How can a small helical protein cover a surface where greasy, flexible side chains lie beside polar groups that would be just as content in water? That was the problem posed by this site on a bacterial multicopper oxidase domain-containing protein.

The target sequence: MLAYADLAPVDALALPPRAPDRELDVTLQMIDGGRRWYINGAGYGDNDPLDVRAGERVRLNLRNETMMFHPMHLHGHTFALAGRAGSGIRKDTVNVLPMQSLPVDVEAVNPGQWLLHCHNAYHHELGMMTVFSYLV

The starting minibinder, 68 residues long: QPLFENGLDEERMKEFAEEMREFIEEEPNEEIAEEAKRFLEELTKVFKKNGGKMTKKEFLEFVEDFQQ

Folding the sequences together gives this model.
Amino acid sequence: MLAYADLAPVDALALPPRAPDRELDVTLQMIDGGRRWYINGAGYGDNDPLDVRAGERVRLNLRNETMMFHPMHLHGHTFALAGRAGSGIRKDTVNVLPMQSLPVDVEAVNPGQWLLHCHNAYHHELGMMTVFSYLV
Amino acid sequence: QPLFENGLDEERMKEFAEEMREFIEEEPNEEIAEEAKRFLEELTKVFKKNGGKMTKKEFLEFVEDFQQ
């Protein structure tokens, strides 16, 4: 969208390299032969939220322990690939390859409660969803 | 989890390919579906070139190379 790009300069499209203020693990798991799909050892409703504070740069260490693609979508925010593989390019969905470890950075600039989930309907309906949650 | 610790043999590769085809058929995002299809095609070529098996290390190296 040209109008959006005019309002979002290069700094809004890329994150400069710097150390995160907070690192959180996001481990993606297949349970029971694919009957359930978990984040961090439990399904949605039972897993712990990803707690952040406004103003933080948060590193999400995405670890796909499954043999499936997981396109991970975060509501209300964008990811930037981190480390050597990252150029700071921002996306709201990142595909995590089978058995891939993929660190991403998020600027915590939108206080609230937001879903992080696999964009595949089967996976998030079967539990691959959690909350990106701002501490007060 | 021992499911992948022994790498891929013919049986596990067959199971993986079947699951990947189901993912591809059901994935509404065409770009992601095409990436998964290319992933499966390239993995199949490497698997056959390796004589019908891959260690966990070889698979992880494939994934790194694929992403480039």

All structures and binding effects here were computed, and only experiments could confirm them. Each candidate carried replacements in the binder and was compared with the best design so far, initially the starting sequence.

## Candidate 1

With p.Phe59His and p.Gln67Lys, predicted binding was far weaker. On binder helix 3, Phe59 had rested against target Met67, Pro98 and Met99, while Gln67 had hydrogen-bonded to target Gln100. The candidate could not be placed reliably, but polar histidine plausibly suited that greasy patch poorly.

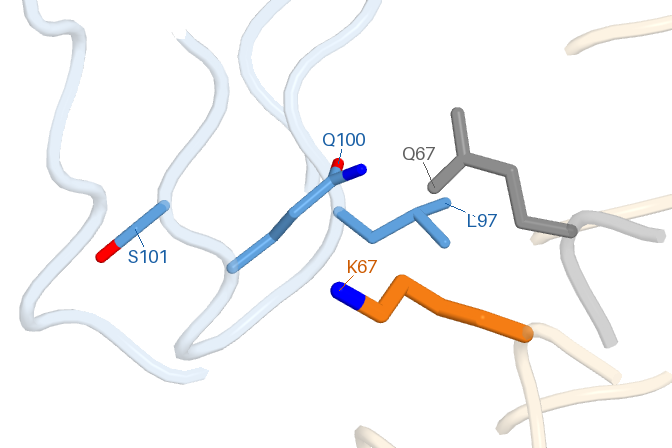
p.Gln67Lys near target Leu97, Gln100 and Ser101, with the old side chain gray, the new one orange and target residues blue. In every panel, a dashed line is a polar contact in that particular model; only those that persist from model to model count as bonds in the text.

## Candidate 2

The pair p.Glu26Gln and p.Phe39Tyr ranked lower. Glu26, on helix 1, had made no lasting contact, whereas Phe39, on helix 2, had lain against target Phe69 and Pro98. No dependable complex emerged; perhaps tyrosine's hydroxyl was hard to accommodate between nonpolar rings.

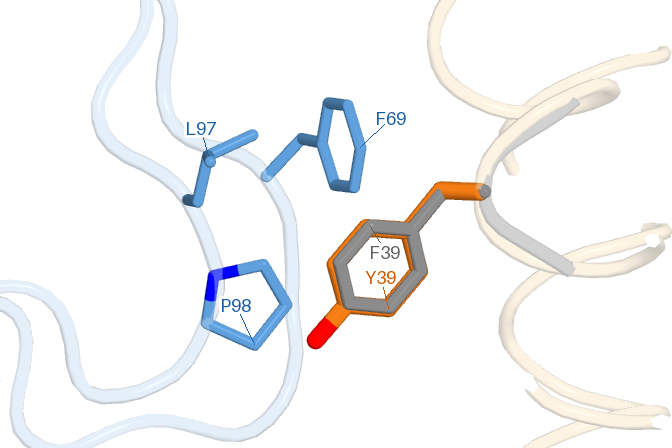
p.Phe39Tyr, overlaid on the earlier pose, with target Phe69, Leu97 and Pro98.

## Candidate 3

Together, p.Phe16Tyr and p.Phe39Val were expected to hurt. Phe16, on helix 1, had touched target Met67 and Pro98, so both altered rings had bordered that proline. An added hydroxyl or valine's shorter reach could have disturbed the packing, although the new arrangement was uncertain.

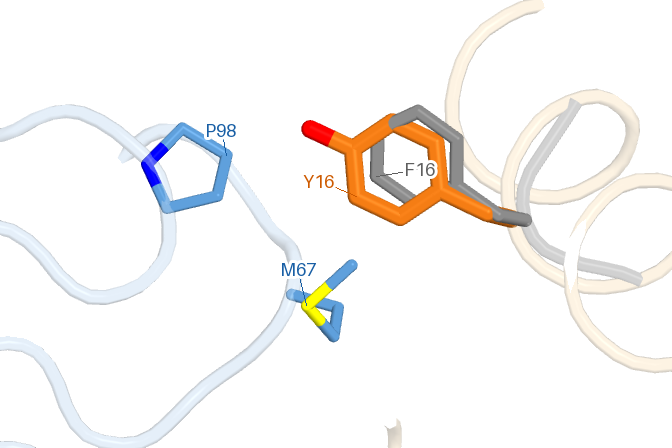
p.Phe16Tyr, overlaid on the earlier pose, with target Met67 and Pro98.

## Candidate 4

For p.Phe4Met and p.Gln67Arg, predicted affinity was higher. In the binder's opening loop, Met4 gave up phenylalanine's contacts with target Met67 and Met99. Arg67, however, kept the hydrogen bond to target Gln100, added one to the backbone of Asn95 and lay along Leu97. Its long stem and hydrogen-donating tip probably suited this mixed surface, though it was not tested alone. Both replacements were carried forward.

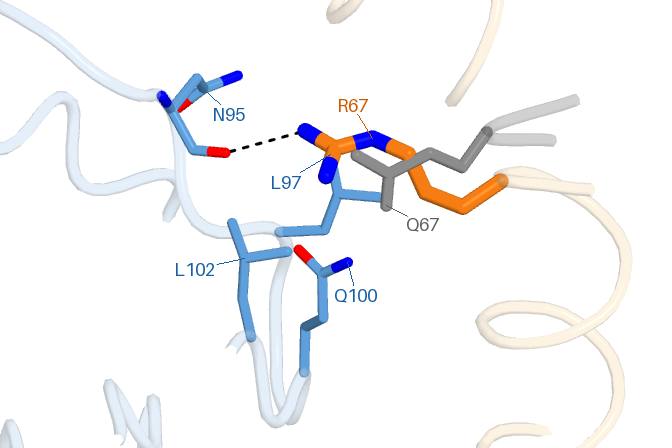
p.Gln67Arg with target Asn95, Leu97, Gln100 and Leu102.

## Candidate 5

The predicted effect of p.Glu35Arg and p.Phe59Tyr was strongly negative. Glu35, on helix 2, had hydrogen-bonded to target Asn95, and arginine reversed its charge. Tyr59 brought a hydroxyl to the ring that had covered target Met67, Pro98 and Met99. Without a trustworthy structure, either remained a suspect.

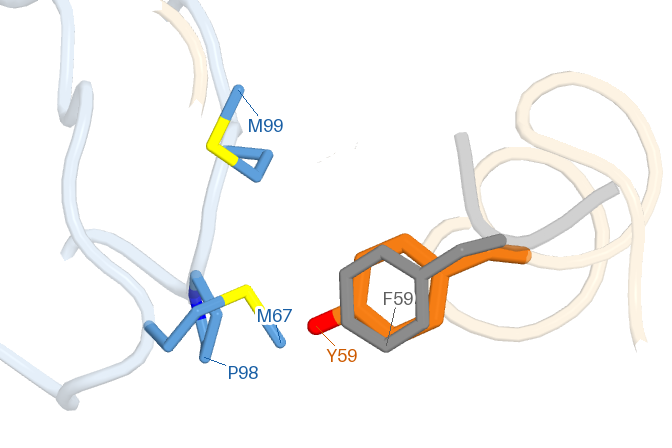
p.Phe59Tyr with target Met67, Pro98 and Met99.

## Candidate 6

Combining p.Ile32Thr with p.Leu60Tyr gave weaker predicted binding. On helix 2, Thr32 still met target Pro71 and Asn95; on helix 3, Tyr60 still met target Met99. The unchanged partners did not explain the decline, though both new side chains were more polar.

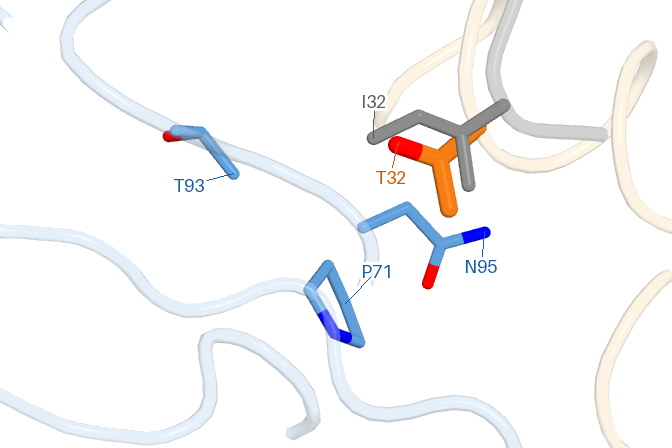
p.Ile32Thr with target Pro71, Thr93 and Asn95.

## Candidate 7

A candidate bearing p.Leu3Trp and p.Ile32Gly ranked far lower. Leu3, in the opening loop, had touched target Met67, and tryptophan demanded more room. Glycine removed the side chain that had covered target Pro71 and Asn95, and may also have loosened helix 2. The binder's position was unresolved.

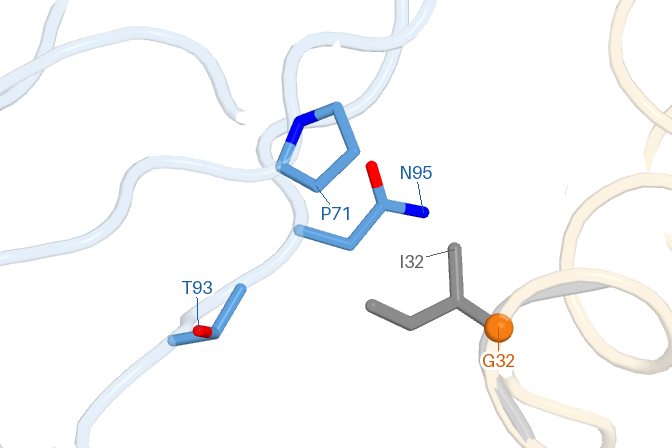
p.Ile32Gly, overlaid on the earlier pose, with target Pro71, Thr93 and Asn95.

## Candidate 8

The replacements p.Glu30Pro and p.Ala36Val were expected to help. Binder position 30 made no stable contact before or after, but proline might have steadied the beginning of helix 2. Further along, Val36 faced target Phe69 as alanine had, possibly filling the space more snugly. Both joined the best design so far.

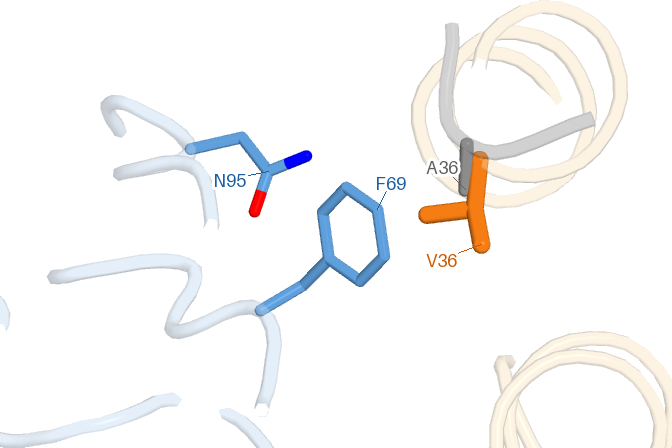
p.Ala36Val with target Phe69 and Asn95.

## Candidate 9

Predicted affinity fell with p.Leu60Ala and p.Gln68Asp. Alanine no longer reached target Met99, and the binder's last residue stayed unengaged as aspartate. Binder Met4, which had by then settled against target Met67, also lost that contact. Reduced methionine coverage was a likely cost.

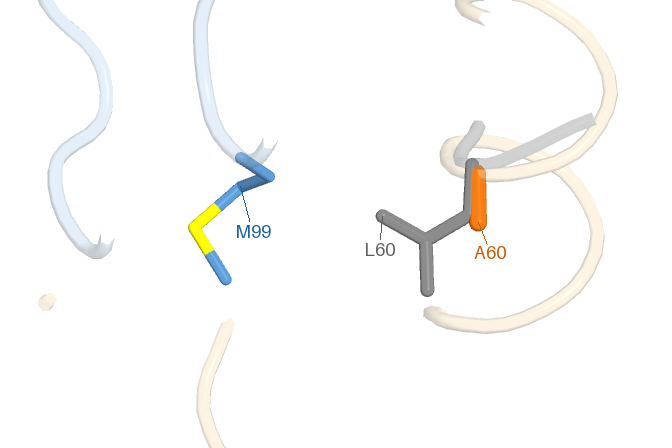
p.Leu60Ala with target Met99.

## Candidate 10

Introducing p.Glu26Val and p.Val63Trp made predicted binding much weaker. Glu26 had no regular partner, but Val63, on helix 3, had fitted against target Leu97 and Gln100. Tryptophan may have been too bulky there, although no convincing complex was available to show a clash.

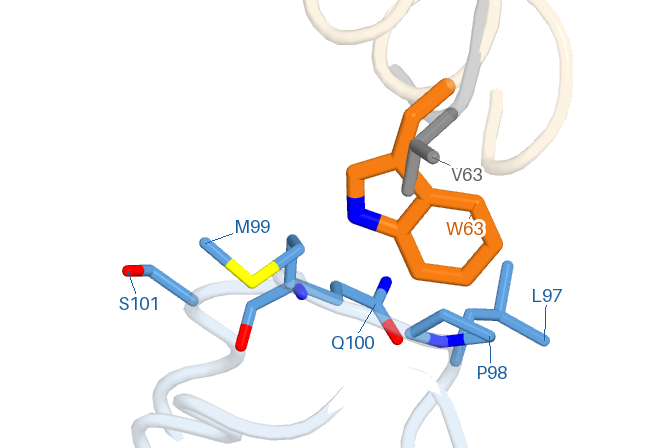
p.Val63Trp, overlaid on the earlier pose, with target Leu97, Pro98, Met99 and Gln100.

## Candidate 11

For p.Phe59Ala and p.Gln68Tyr, the predicted effect was negative. The newly engaged Tyr68 touched target Leu81, Ala85, Asn95, Leu97 and Leu102, and hydrogen-bonded to Gln100 and the Asn95 backbone. Yet Ala59 lost its hold on the target, binder Phe39 left Pro98, and binder Arg67 left Asn95 and Leu97. Gains at the edge apparently could not repay those losses.

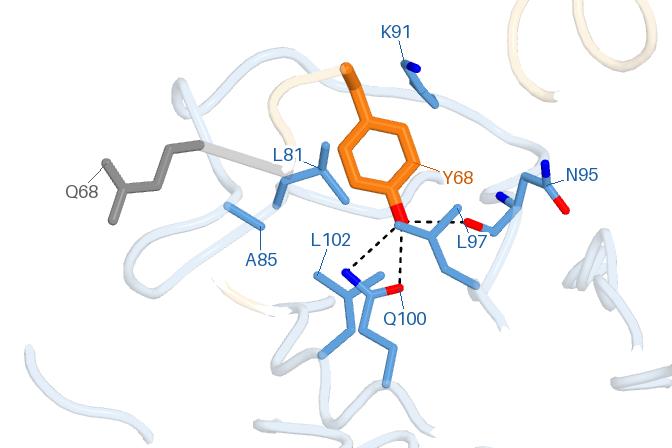
p.Gln68Tyr, with the old binder overlaid on the new pose, near target Leu81, Ala85, Asn95, Leu97 and Gln100.

## Candidate 12

With p.Phe23Leu and p.Val36Tyr, the design ranked far lower. Phe23, on helix 1, had spanned target Met68, Phe69 and Pro71, and Val36 had also met Phe69. Leucine offered less surface, while tyrosine may have crowded a space suited to smaller residues. The geometry remained uncertain.

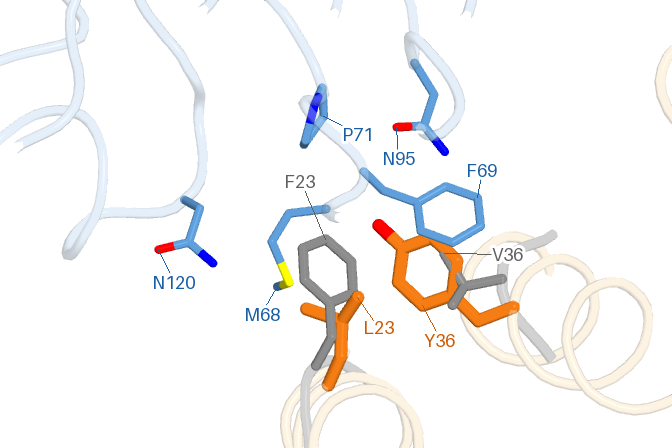
p.Phe23Leu and p.Val36Tyr with target Met68, Phe69 and Pro71.

## Candidate 13

Predicted affinity dropped sharply with p.Phe39Tyr and p.Arg67Met, and no reliable arrangement was found. Methionine could not reproduce arginine's hydrogen bond to the target's Asn95 backbone. Tyr39 again put a hydroxyl on a ring with nonpolar partners, now target Phe69, Leu97 and Pro98.

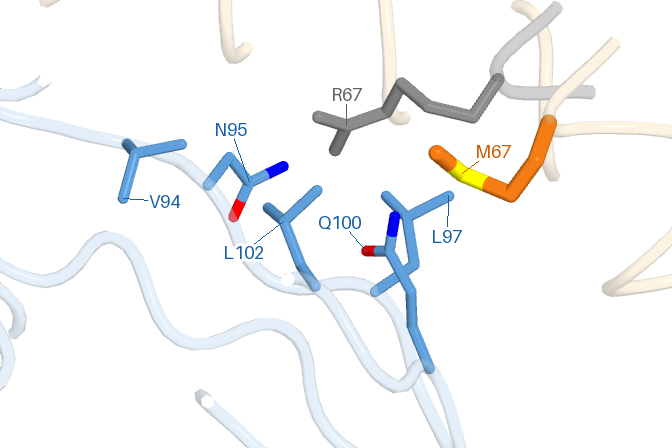
p.Arg67Met with target Asn95, Leu97 and Gln100.

## Candidate 14

After p.Phe23Met and p.Glu26Leu, predicted binding was essentially unchanged. Met23 retained target Phe69 but let go of Met68 and Pro71, while Leu26 found no consistent partner. The contacts did not explain this tolerance, and neither replacement was kept.

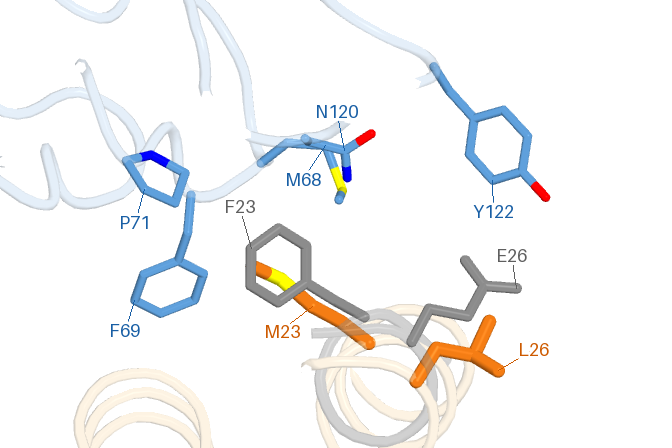
p.Phe23Met and p.Glu26Leu with target Met68, Phe69 and Pro71.

## Candidate 15

The combination of p.Phe16Trp and p.Met20Leu gave stronger predicted binding. Trp16 left target Pro98 but stayed against Met67 and hydrogen-bonded to its backbone, something phenylalanine's ring could not do. Also on helix 1, Leu20 covered target Met68 and Phe69, where methionine had by then touched only Phe69. Elsewhere, binder Phe23 gained target Asn120, while Phe39 lost Leu97 and Val63 lost Gln100. A closer fit to the target's methionine loop may have outweighed those losses, and both replacements were retained.

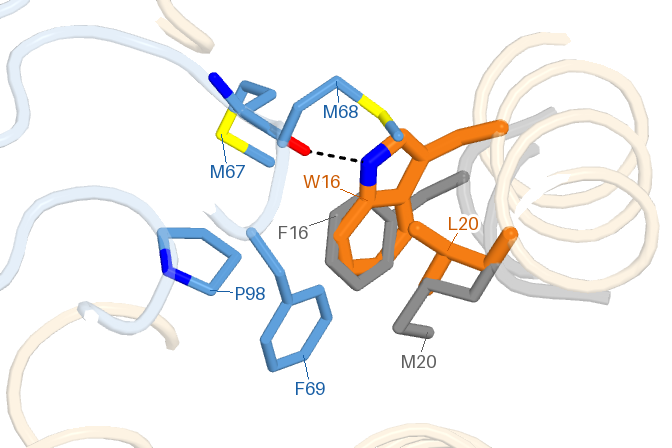
p.Phe16Trp and p.Met20Leu with target Met67, Met68, Phe69 and Pro98.

## Candidate 16

Making p.Gln1Tyr and p.Trp16Ile was expected to hurt greatly. The binder's terminal Gln1 had touched target Met30 and Met67, and tyrosine was bulkier. Isoleucine lacked both tryptophan's broad ring and its donor for the Met67 backbone, a plausible cost, although the complex could not be modelled with confidence.

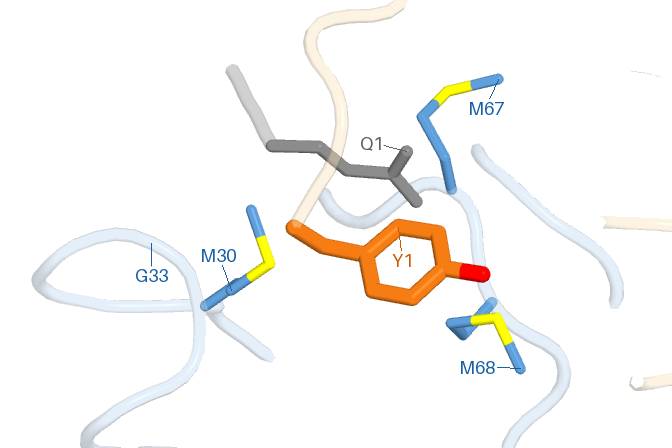
p.Gln1Tyr with target Met30, Gly33, Met67 and Met68.

## Candidate 17

The pair p.Glu31Gln and p.Leu60His ranked much lower. Glu31, on helix 2, had formed a salt bridge with target Lys91, which neutral glutamine only grazed. His60 still met target Met99, but with a more polar surface. Lost charge pairing and poorer hydrophobic contact could both have contributed.

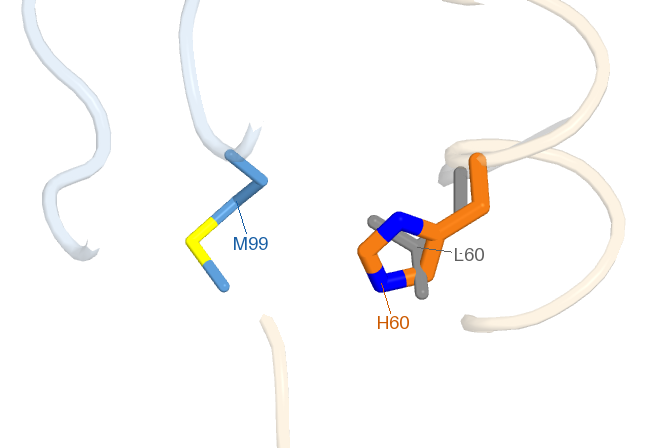
p.Leu60His with target Met99.

## Candidate 18

With p.Val63Asn and p.Phe66Asp, predicted affinity was far lower. Both original helix 3 residues had covered target Leu97. Asn63 instead hydrogen-bonded to the target's Pro98 backbone, and Asp66 made no sustained contact. Binder Phe23 also lost target Asn120, Phe59 lost Pro98, and Arg67 lost its bond to Asn95. The new hydrogen bond seemed a poor exchange for hydrophobic packing.

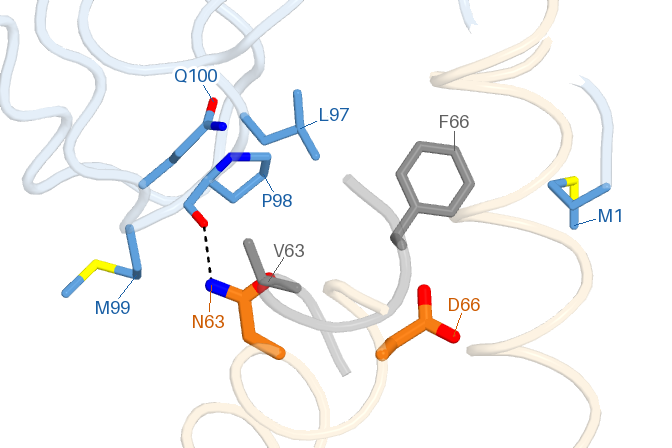
p.Val63Asn and p.Phe66Asp with target Leu97, Pro98, Met99 and Gln100.

## What the predictions favored

The best design overall came from candidate 15 and carried p.Phe4Met, p.Phe16Trp, p.Met20Leu, p.Glu30Pro, p.Ala36Val and p.Gln67Arg. It ranked far higher than the start, with a confidently modelled interface.

Its sequence: QPLMENGLDEERMKEWAEELREFIEEEPNPEIAEEVKRFLEELTKVFKKNGGKMTKKEFLEFVEDFRQ

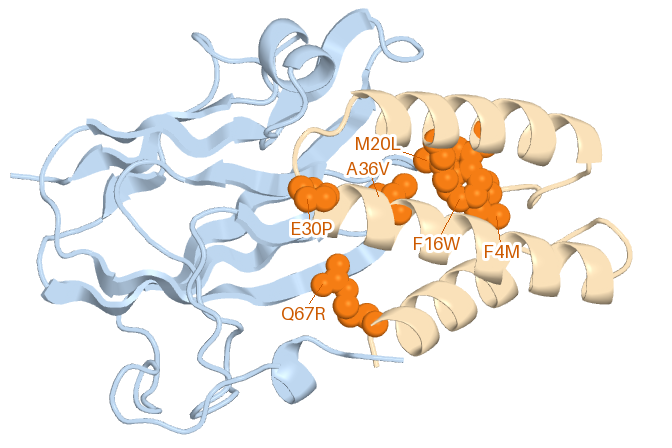
The final complex, with the target pale blue, the binder pale orange and the side chains that differ from the start as orange spheres.

Because replacements came in pairs, individual preferences remained inferences. The predictions favored a hydrophobic center, with binder Phe39 and Phe59 around target Pro98, Leu60 on Met99, and Val63 and Phe66 on Leu97. Binder Leu20, compact Val36 and either phenylalanine or methionine at 23 suited target Phe69, while Ile32 covered Pro71.

Around that center, they favored well-matched polar groups: binder Trp16 donating to the target's Met67 backbone, Arg67 reaching Asn95 and Gln100, Glu35 bonding to Asn95, and Glu31 pairing with Lys91. They argued against polar or much smaller side chains at binder positions 32, 39, 59 and 60, large rings at 36 and 63, and trading away the nonpolar cover over target Leu97.